The target was a LuxR-type helix-turn-helix domain-containing protein from Enterobacterales, possibly represented by a single domain. Its site was mostly helical, with a hydrophobic patch of leucine, isoleucine, valine and phenylalanine side chains, several arginines, and a loop carrying an aspartate.

Target sequence: MVDNEINITTLGYQEIAGRTCAPQSGTIIINVIHKDISAARTVALLNRLRMYLTHCTLLVLIVKSDLASLCRELLDLENVLILTENASCSDLSAIFKHPLTAREYQRLYTRRKLTTREQQVLALMIANHNNKQIAELLNIDYKTAHTHRASIMRKLGMNNSQVMNKRIVNMFRC

The starting design was a 66-residue minibinder that met this site with two helices: MSARDELRLANATFALKWIAEEAERLIEEVRNGSASKEHVVRVLEQILGAREFAVDSIESIIRDEQ

Computed backbone of the complex, before any changes:
Amino acid sequence: MVDNEINITTLGYQEIAGRTCAPQSGTIIINVIHKDISAARTVALLNRLRMYLTHCTLLVLIVKSDLASLCRELLDLENVLILTENASCSDLSAIFKHPLTAREYQRLYTRRKLTTREQQVLALMIANHNNKQIAELLNIDYKTAHTHRASIMRKLGMNNSQVMNKRIVNMFRC
Amino acid sequence: MSARDELRLANATFALKWIAEEAERLIEEVRNGSASKEHVVRVLEQILGAREFAVDSIESIIRDEQ
Repeated sequence: MVDNEINITTLGYQEIAGRTCAPQSGTIIINVIHKDISAARTVALLNRLRMYLTHCTLLVLIVKSDLASLCRELLDLENVLILTENASCSDLSAIFKHPLTAREYQRLYTRRKLTTREQQVLALMIANHNNKQIAELLNIDYKTAHTHRASIMRKLGMNNSQVMNKRIVNMFRC
Repeated sequence: MSARDELRLANATFALKWIAEEAERLIEEVRNGSASKEHVVRVLEQILGAREFAVDSIESIIRDEQ
């Protein structure tokens, strides 16, 4: 599918990697859902090319809903709108009409950012520390550690804490 | 080291441990004859993805330190 107005093919990787200039008003759409390139590889590519992509008006990344918050936390780019399988045709249409709506869509499809303390707690969760160990390592009480875990789960859209490492593995899979 | 960098390091460490565990599992599956060619390719692609994830996490730390 090649269209002068829209460039949303899987060849976007090769096109981005081979070119360092994008149209100032251009929109780049990268769809990871049901593709042979993992979300992890896509995020890594975008971060590697971040200096060349900051000249784009809007970059749209389409990922599965359970990976959206993690992708947002891992991207080093600011002008990225993350959409999921829940996005409608009207959501896509609005992207091309109103560049400022990218920030509004960012809020609709992302969770709140993690606080400094939540980032510390999440790092220990990934390293398989339980609430007692986290409380000891951070010199906080157990109830406070539990509250941080609950907030992290809410912000990342997890329904239980055992899902976190599985979500990271899902970043590696196609 | 910032909390952001600590999180990136935890992510990289997890990915590297996962790679080692998946590689060990794949070797055993090949040795016992339970792995198809398609399965081997799929697991190796996932390992390459995990490697890229780990490298990007470390490079993100380096970028933040500048």

Nothing was measured in a laboratory: the structures were predicted, and each effect was judged from the computed interface. Each mutant was made from, and compared with, the baseline, meaning the best design up to that point. All substitutions were in the binder.

Phe14Asn, in helix 1, was predicted to impair binding severely. The phenylalanine had rested against target Ile126, Asn165, Ile168, Val169 and Phe172, and the mutant could not be placed reliably on the target. A small polar amide was probably a poor replacement for an aromatic ring on this largely hydrophobic surface.

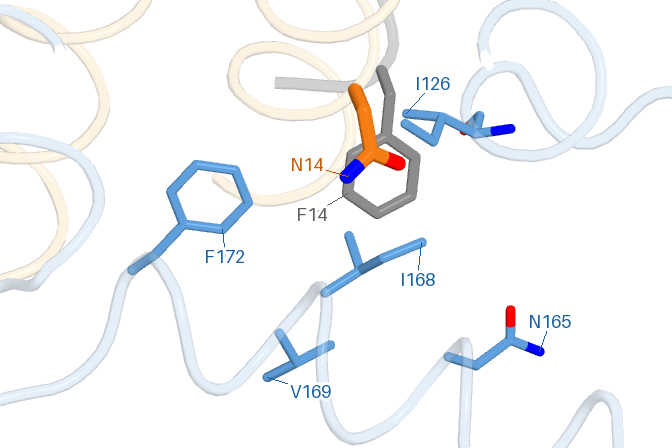
Phe14Asn, with the old side chain in gray, the new one in orange, and target Ile126, Asn165, Ile168, Val169 and Phe172 in blue. Dashes in these pictures mark polar contacts in a single prediction; the text goes by what most predictions agree on, which may be fewer bonds.

The Arg4Tyr mutant, also in helix 1, was expected to be a much weaker binder. The arginine had formed a salt bridge with target Asp76, which neutral tyrosine could not reproduce. That loss was a plausible cause, although the mutant's position was too uncertain to reveal new contacts.

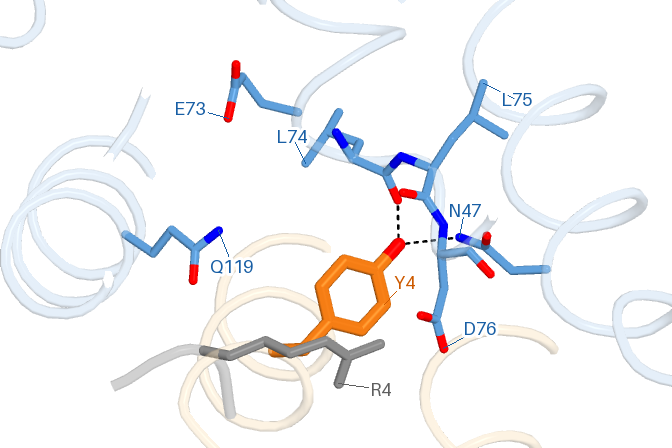
Arg4Tyr beside target Glu73, Leu74, Leu75 and Asp76.

Arg63Met, in helix 2, was predicted to impair binding greatly. Arg63 had paired with target Asp76 while lying against the like-charged target Arg50. Methionine removed both attraction and repulsion, and no dependable complex emerged, suggesting that the arginine had been favorable on balance.

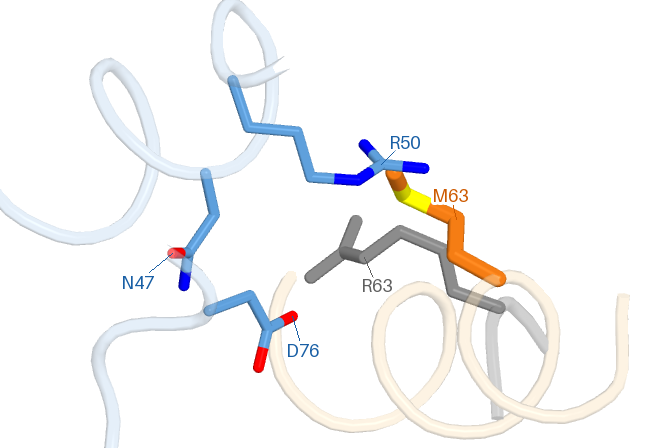
Arg63Met, laid onto the earlier design's pose, with target Asn47, Arg50 and Asp76.

Ser60Tyr, in helix 2, was expected to give a weaker binder. The serine's hydrogen bond to target Asp76 became a packing contact, and binder Arg4 and Arg8 lost their salt bridges to that aspartate. The bulky ring appeared to crowd the polar network around it.

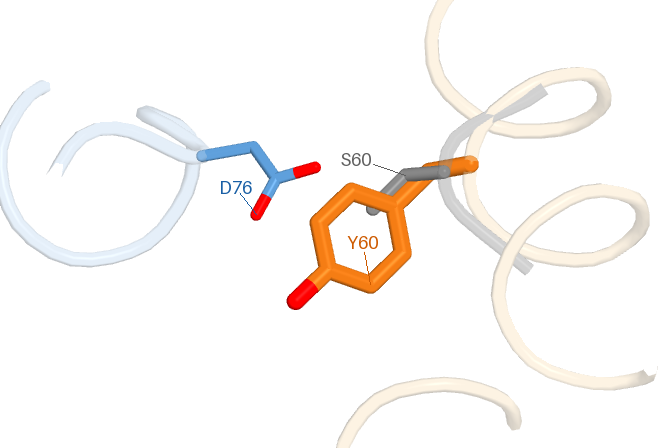
Ser60Tyr next to target Asp76.

Ala3Gly, early in helix 1, was predicted to improve binding and became the baseline. Alanine had sat against target Thr116 and Gln120, whereas glycine only grazed these and Gln119. Binder Glu6 gained packing and a hydrogen bond with target Gln120, so removing the methyl group may have let the helix settle differently.

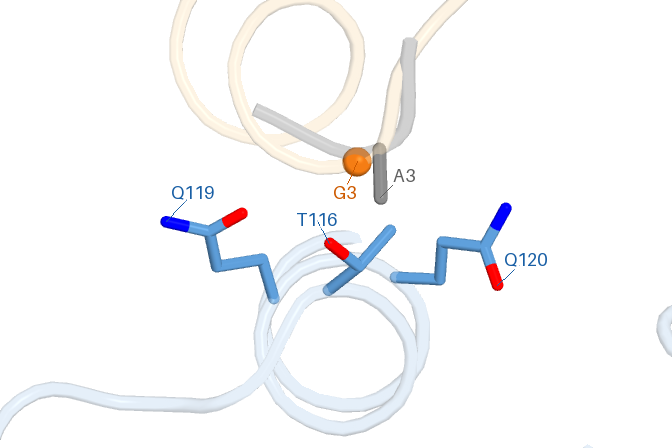
Ala3Gly with target Thr116, Gln119 and Gln120.

Val55Ile, in helix 2, left predicted binding about the same and was not kept. Neither side chain made steady contact with the target. Contacts shifted elsewhere without net effect: for example, binder Phe53 gained target Ile168, while binder Phe14 lost target Phe172.

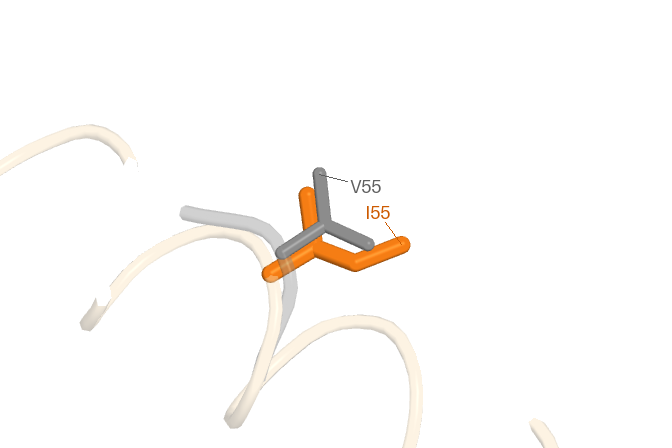
Val55Ile, with no target residue close enough to be drawn.

Gln46Asn, in helix 2, was predicted to make little difference and was set aside. Glutamine had touched target Arg173 and Cys174. The shorter amide stayed against Arg173 and hydrogen-bonded to the Cys174 backbone, apparently an even trade.

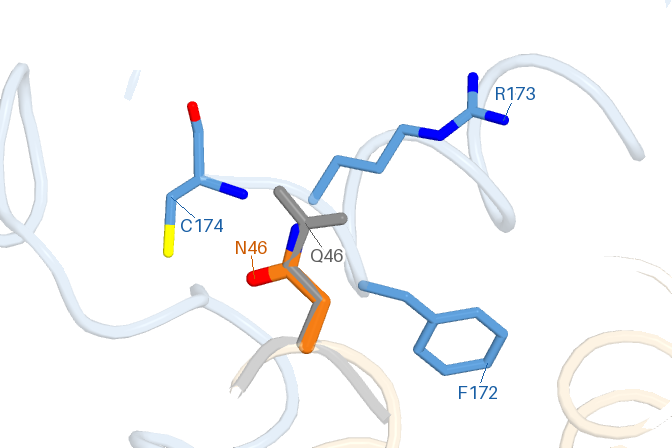
Gln46Asn near target Phe172, Arg173 and Cys174.

The Asp56Gln mutant, in helix 2, was expected to be a stronger binder, and the substitution joined Ala3Gly in the baseline. Glutamine preserved the aspartate's contact with target Ala44 and hydrogen bond to Asn47, and added packing against Asn47 and Arg48, probably through its longer reach. Elsewhere, binder Glu22 gained a salt bridge with target Arg173, while binder Glu6 lost its hydrogen bond.

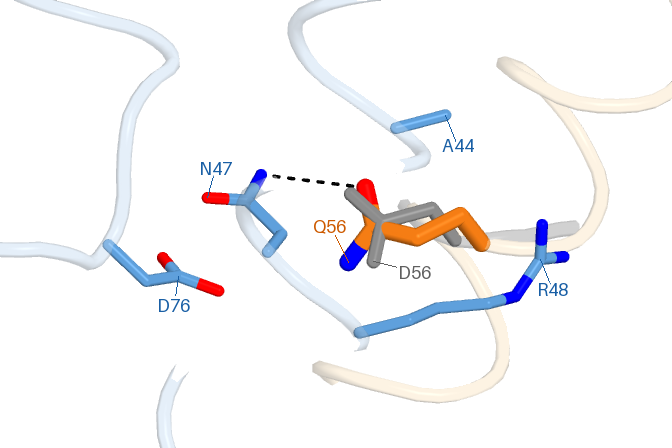
Asp56Gln among target Ala44, Asn47, Arg48 and Asp76.

Gln56Asn was predicted to impair binding sharply, so glutamine stayed. Asparagine retained the contacts with target Ala44 and Asn47 but no longer reached Arg48. Other losses included binder Glu22's salt bridge and binder Arg4's hydrogen bond to the target Leu74 backbone. Since aspartate and asparagine were both shorter and both fared worse, length seemed to explain glutamine's advantage better than neutrality alone.

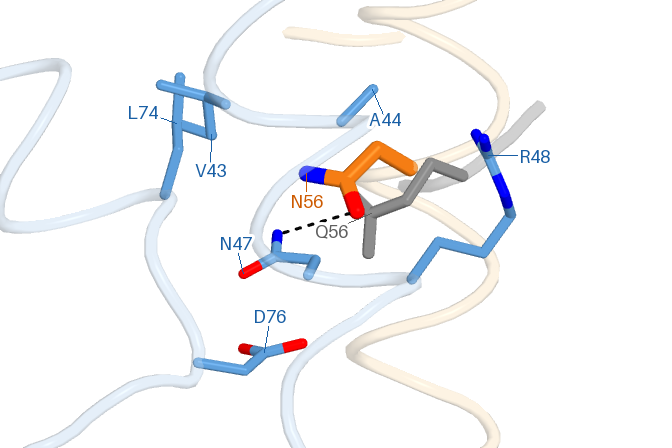
Gln56Asn with target Val43, Ala44, Asn47 and Arg48.

Trp18Phe, in helix 1, had no clear effect on predicted binding and was not adopted. The smaller ring still covered target Val169 and Phe172 and also met Arg173, suggesting that either aromatic side chain could serve here.

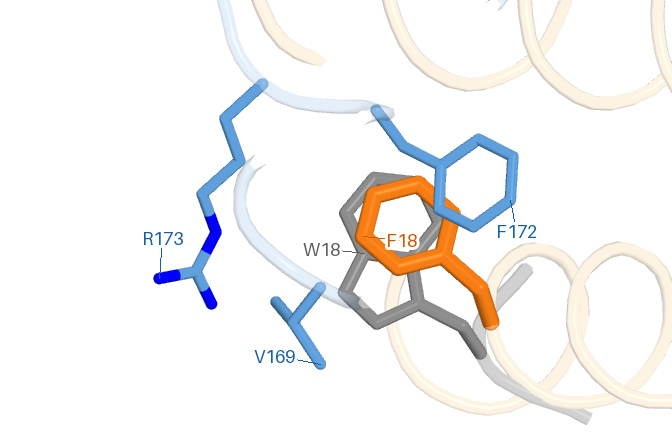
Trp18Phe beside target Val169, Phe172 and Arg173.

Gln46Asn, retried on the baseline that now carried Gln56, was again predicted to be neutral and was left out. Asparagine kept the contact with target Arg173 and added packing against Phe172 and a hydrogen bond to the Cys174 backbone. These additions brought no evident benefit.

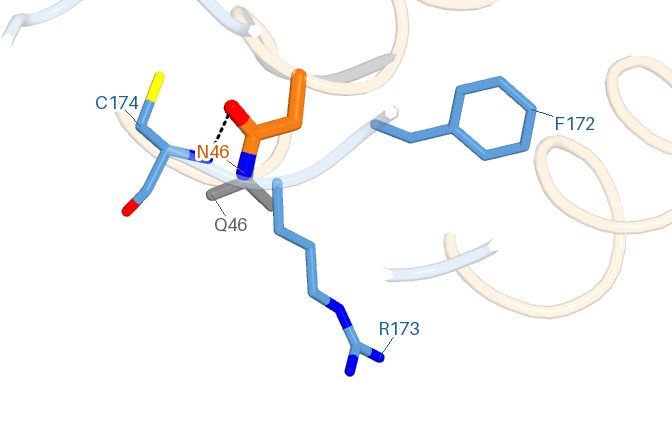
Gln46Asn with target Phe172, Arg173 and Cys174.

With Ala15Ser, in helix 1, the design was expected to be a weaker binder. Both side chains touched target Phe172, but the mutant lost packing from binder Leu7 to target Ala123 and from binder Phe14 to Phe172, along with binder Glu22's salt bridge. Binder Glu52 gained a salt bridge to target Arg48. A hydroxyl may have been costly to hold against a nonpolar ring, and alanine stayed.

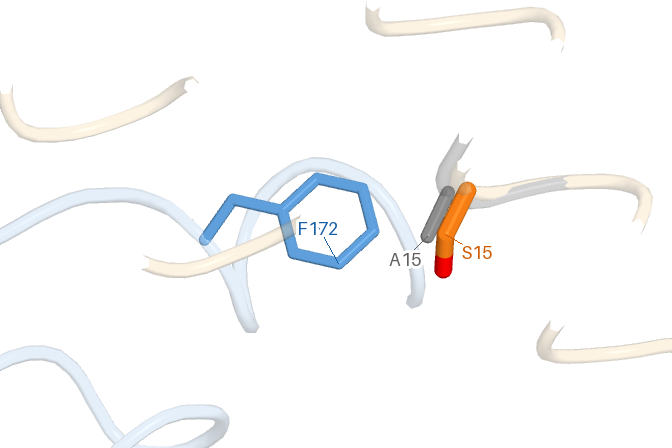
Ala15Ser next to target Phe172.

Glu52Arg, in helix 2, was predicted to impair binding heavily. Glutamate had lain against target Arg41 and formed a salt bridge with it, and the mutant had no trustworthy placement. Reversing the charge probably brought repulsion from target Arg41 and nearby Arg48.

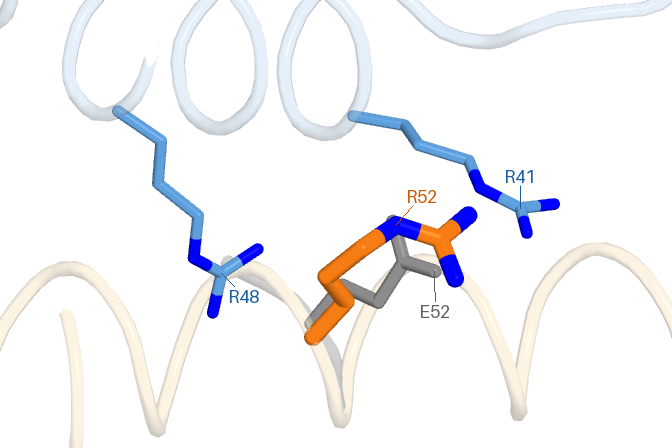
Glu52Arg, laid onto the earlier design's pose, with target Arg41 and Arg48.

Asn11Met, in helix 1, was predicted to improve binding and was carried into the baseline. Asparagine had only brushed target Leu74 and Ile126, whereas methionine nestled against both and reached Ile168. The longer, flexible, nonpolar chain probably filled hydrophobic space that the amide had left open. This apparently outweighed losing binder Arg4's hydrogen bond to the target Leu74 backbone and binder Leu7's contact with target Ala123.

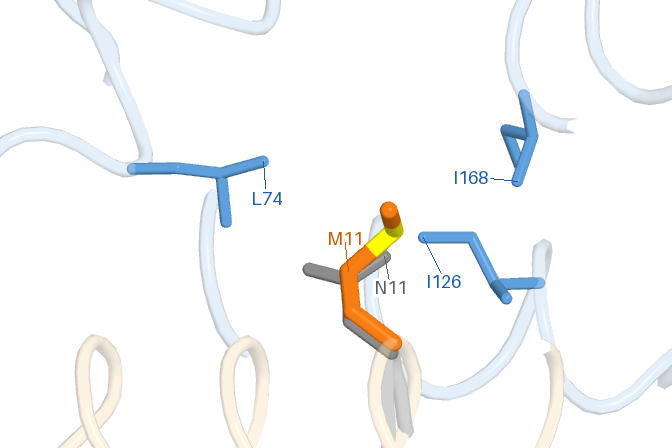
Asn11Met among target Leu74, Ile126 and Ile168.

Leu7Ile, in helix 1, was expected to bind about as well as the baseline and was not retained. Isoleucine kept leucine's contact with target Leu122 and added Gln119 and Ala123. Losses elsewhere included binder Arg63's salt bridge to target Asp76, a hint that this bridge alone did not explain the Arg63Met result.

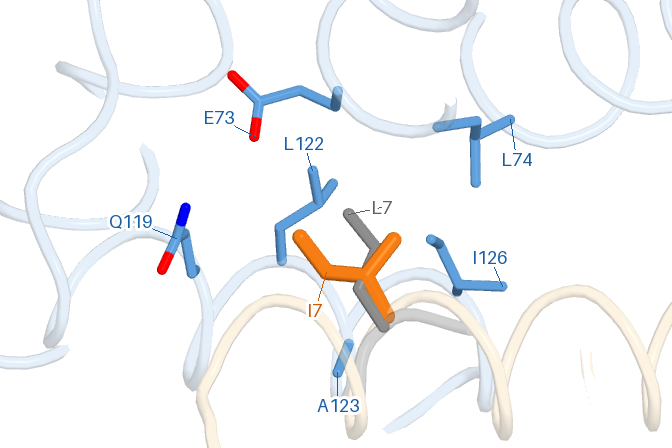
Leu7Ile near target Gln119, Leu122, Ala123 and Ile126.

Glu6Leu, in helix 1, left predicted binding essentially unchanged, and the baseline stood. Leucine lay against target Gln120, as glutamate had, and also reached Ala123. Binder Leu7 regained target Ala123, but binder Arg4 lost its hydrogen bond to the target Glu73 backbone, perhaps offsetting the added packing.

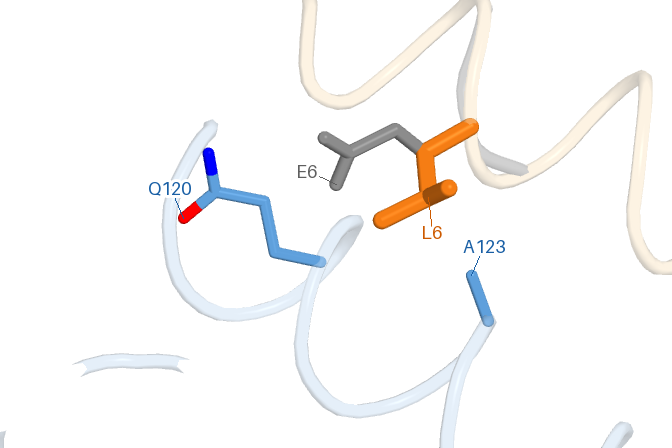
Glu6Leu beside target Gln120 and Ala123.

The best design overall was Ala3Gly + Asn11Met + Asp56Gln. Its interface was modelled with confidence, and it was expected to be a much stronger binder than the starting design.

Final sequence: MSGRDELRLAMATFALKWIAEEAERLIEEVRNGSASKEHVVRVLEQILGAREFAVQSIESIIRDEQ

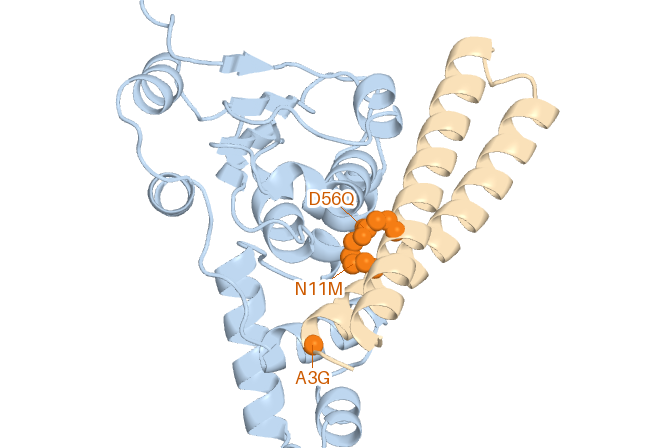
The whole final complex, with the target in pale blue, the binder in pale orange, and side chains that differ from the start as orange spheres.

The predictions favored a hydrophobic center flanked by matched charges. At the center, binder Met11 and Phe14 together covered target Leu74, Ile126, Ile168, Val169 and Phe172, supported by binder Phe53, a small nonpolar Ala15 and an aromatic ring at position 18. Around target Asp76, they favored binder Arg4 and Arg63 with a small hydrogen-bonding Ser60; binder Arg8 joined this network but was never varied. They also favored an acidic residue at binder position 52 facing target Arg41, glutamine's reach at 56 toward target Asn47 and Arg48, and glycine over alanine at 3.

Binder positions 6, 7, 18, 46 and 55 tolerated the substitutions tried without predicted gain. The predictions argued against polar side chains at 11, 14 or 15, bulk at 60, a shorter side chain at 56, positive charge at 52, and giving up the arginine at 4 or 63.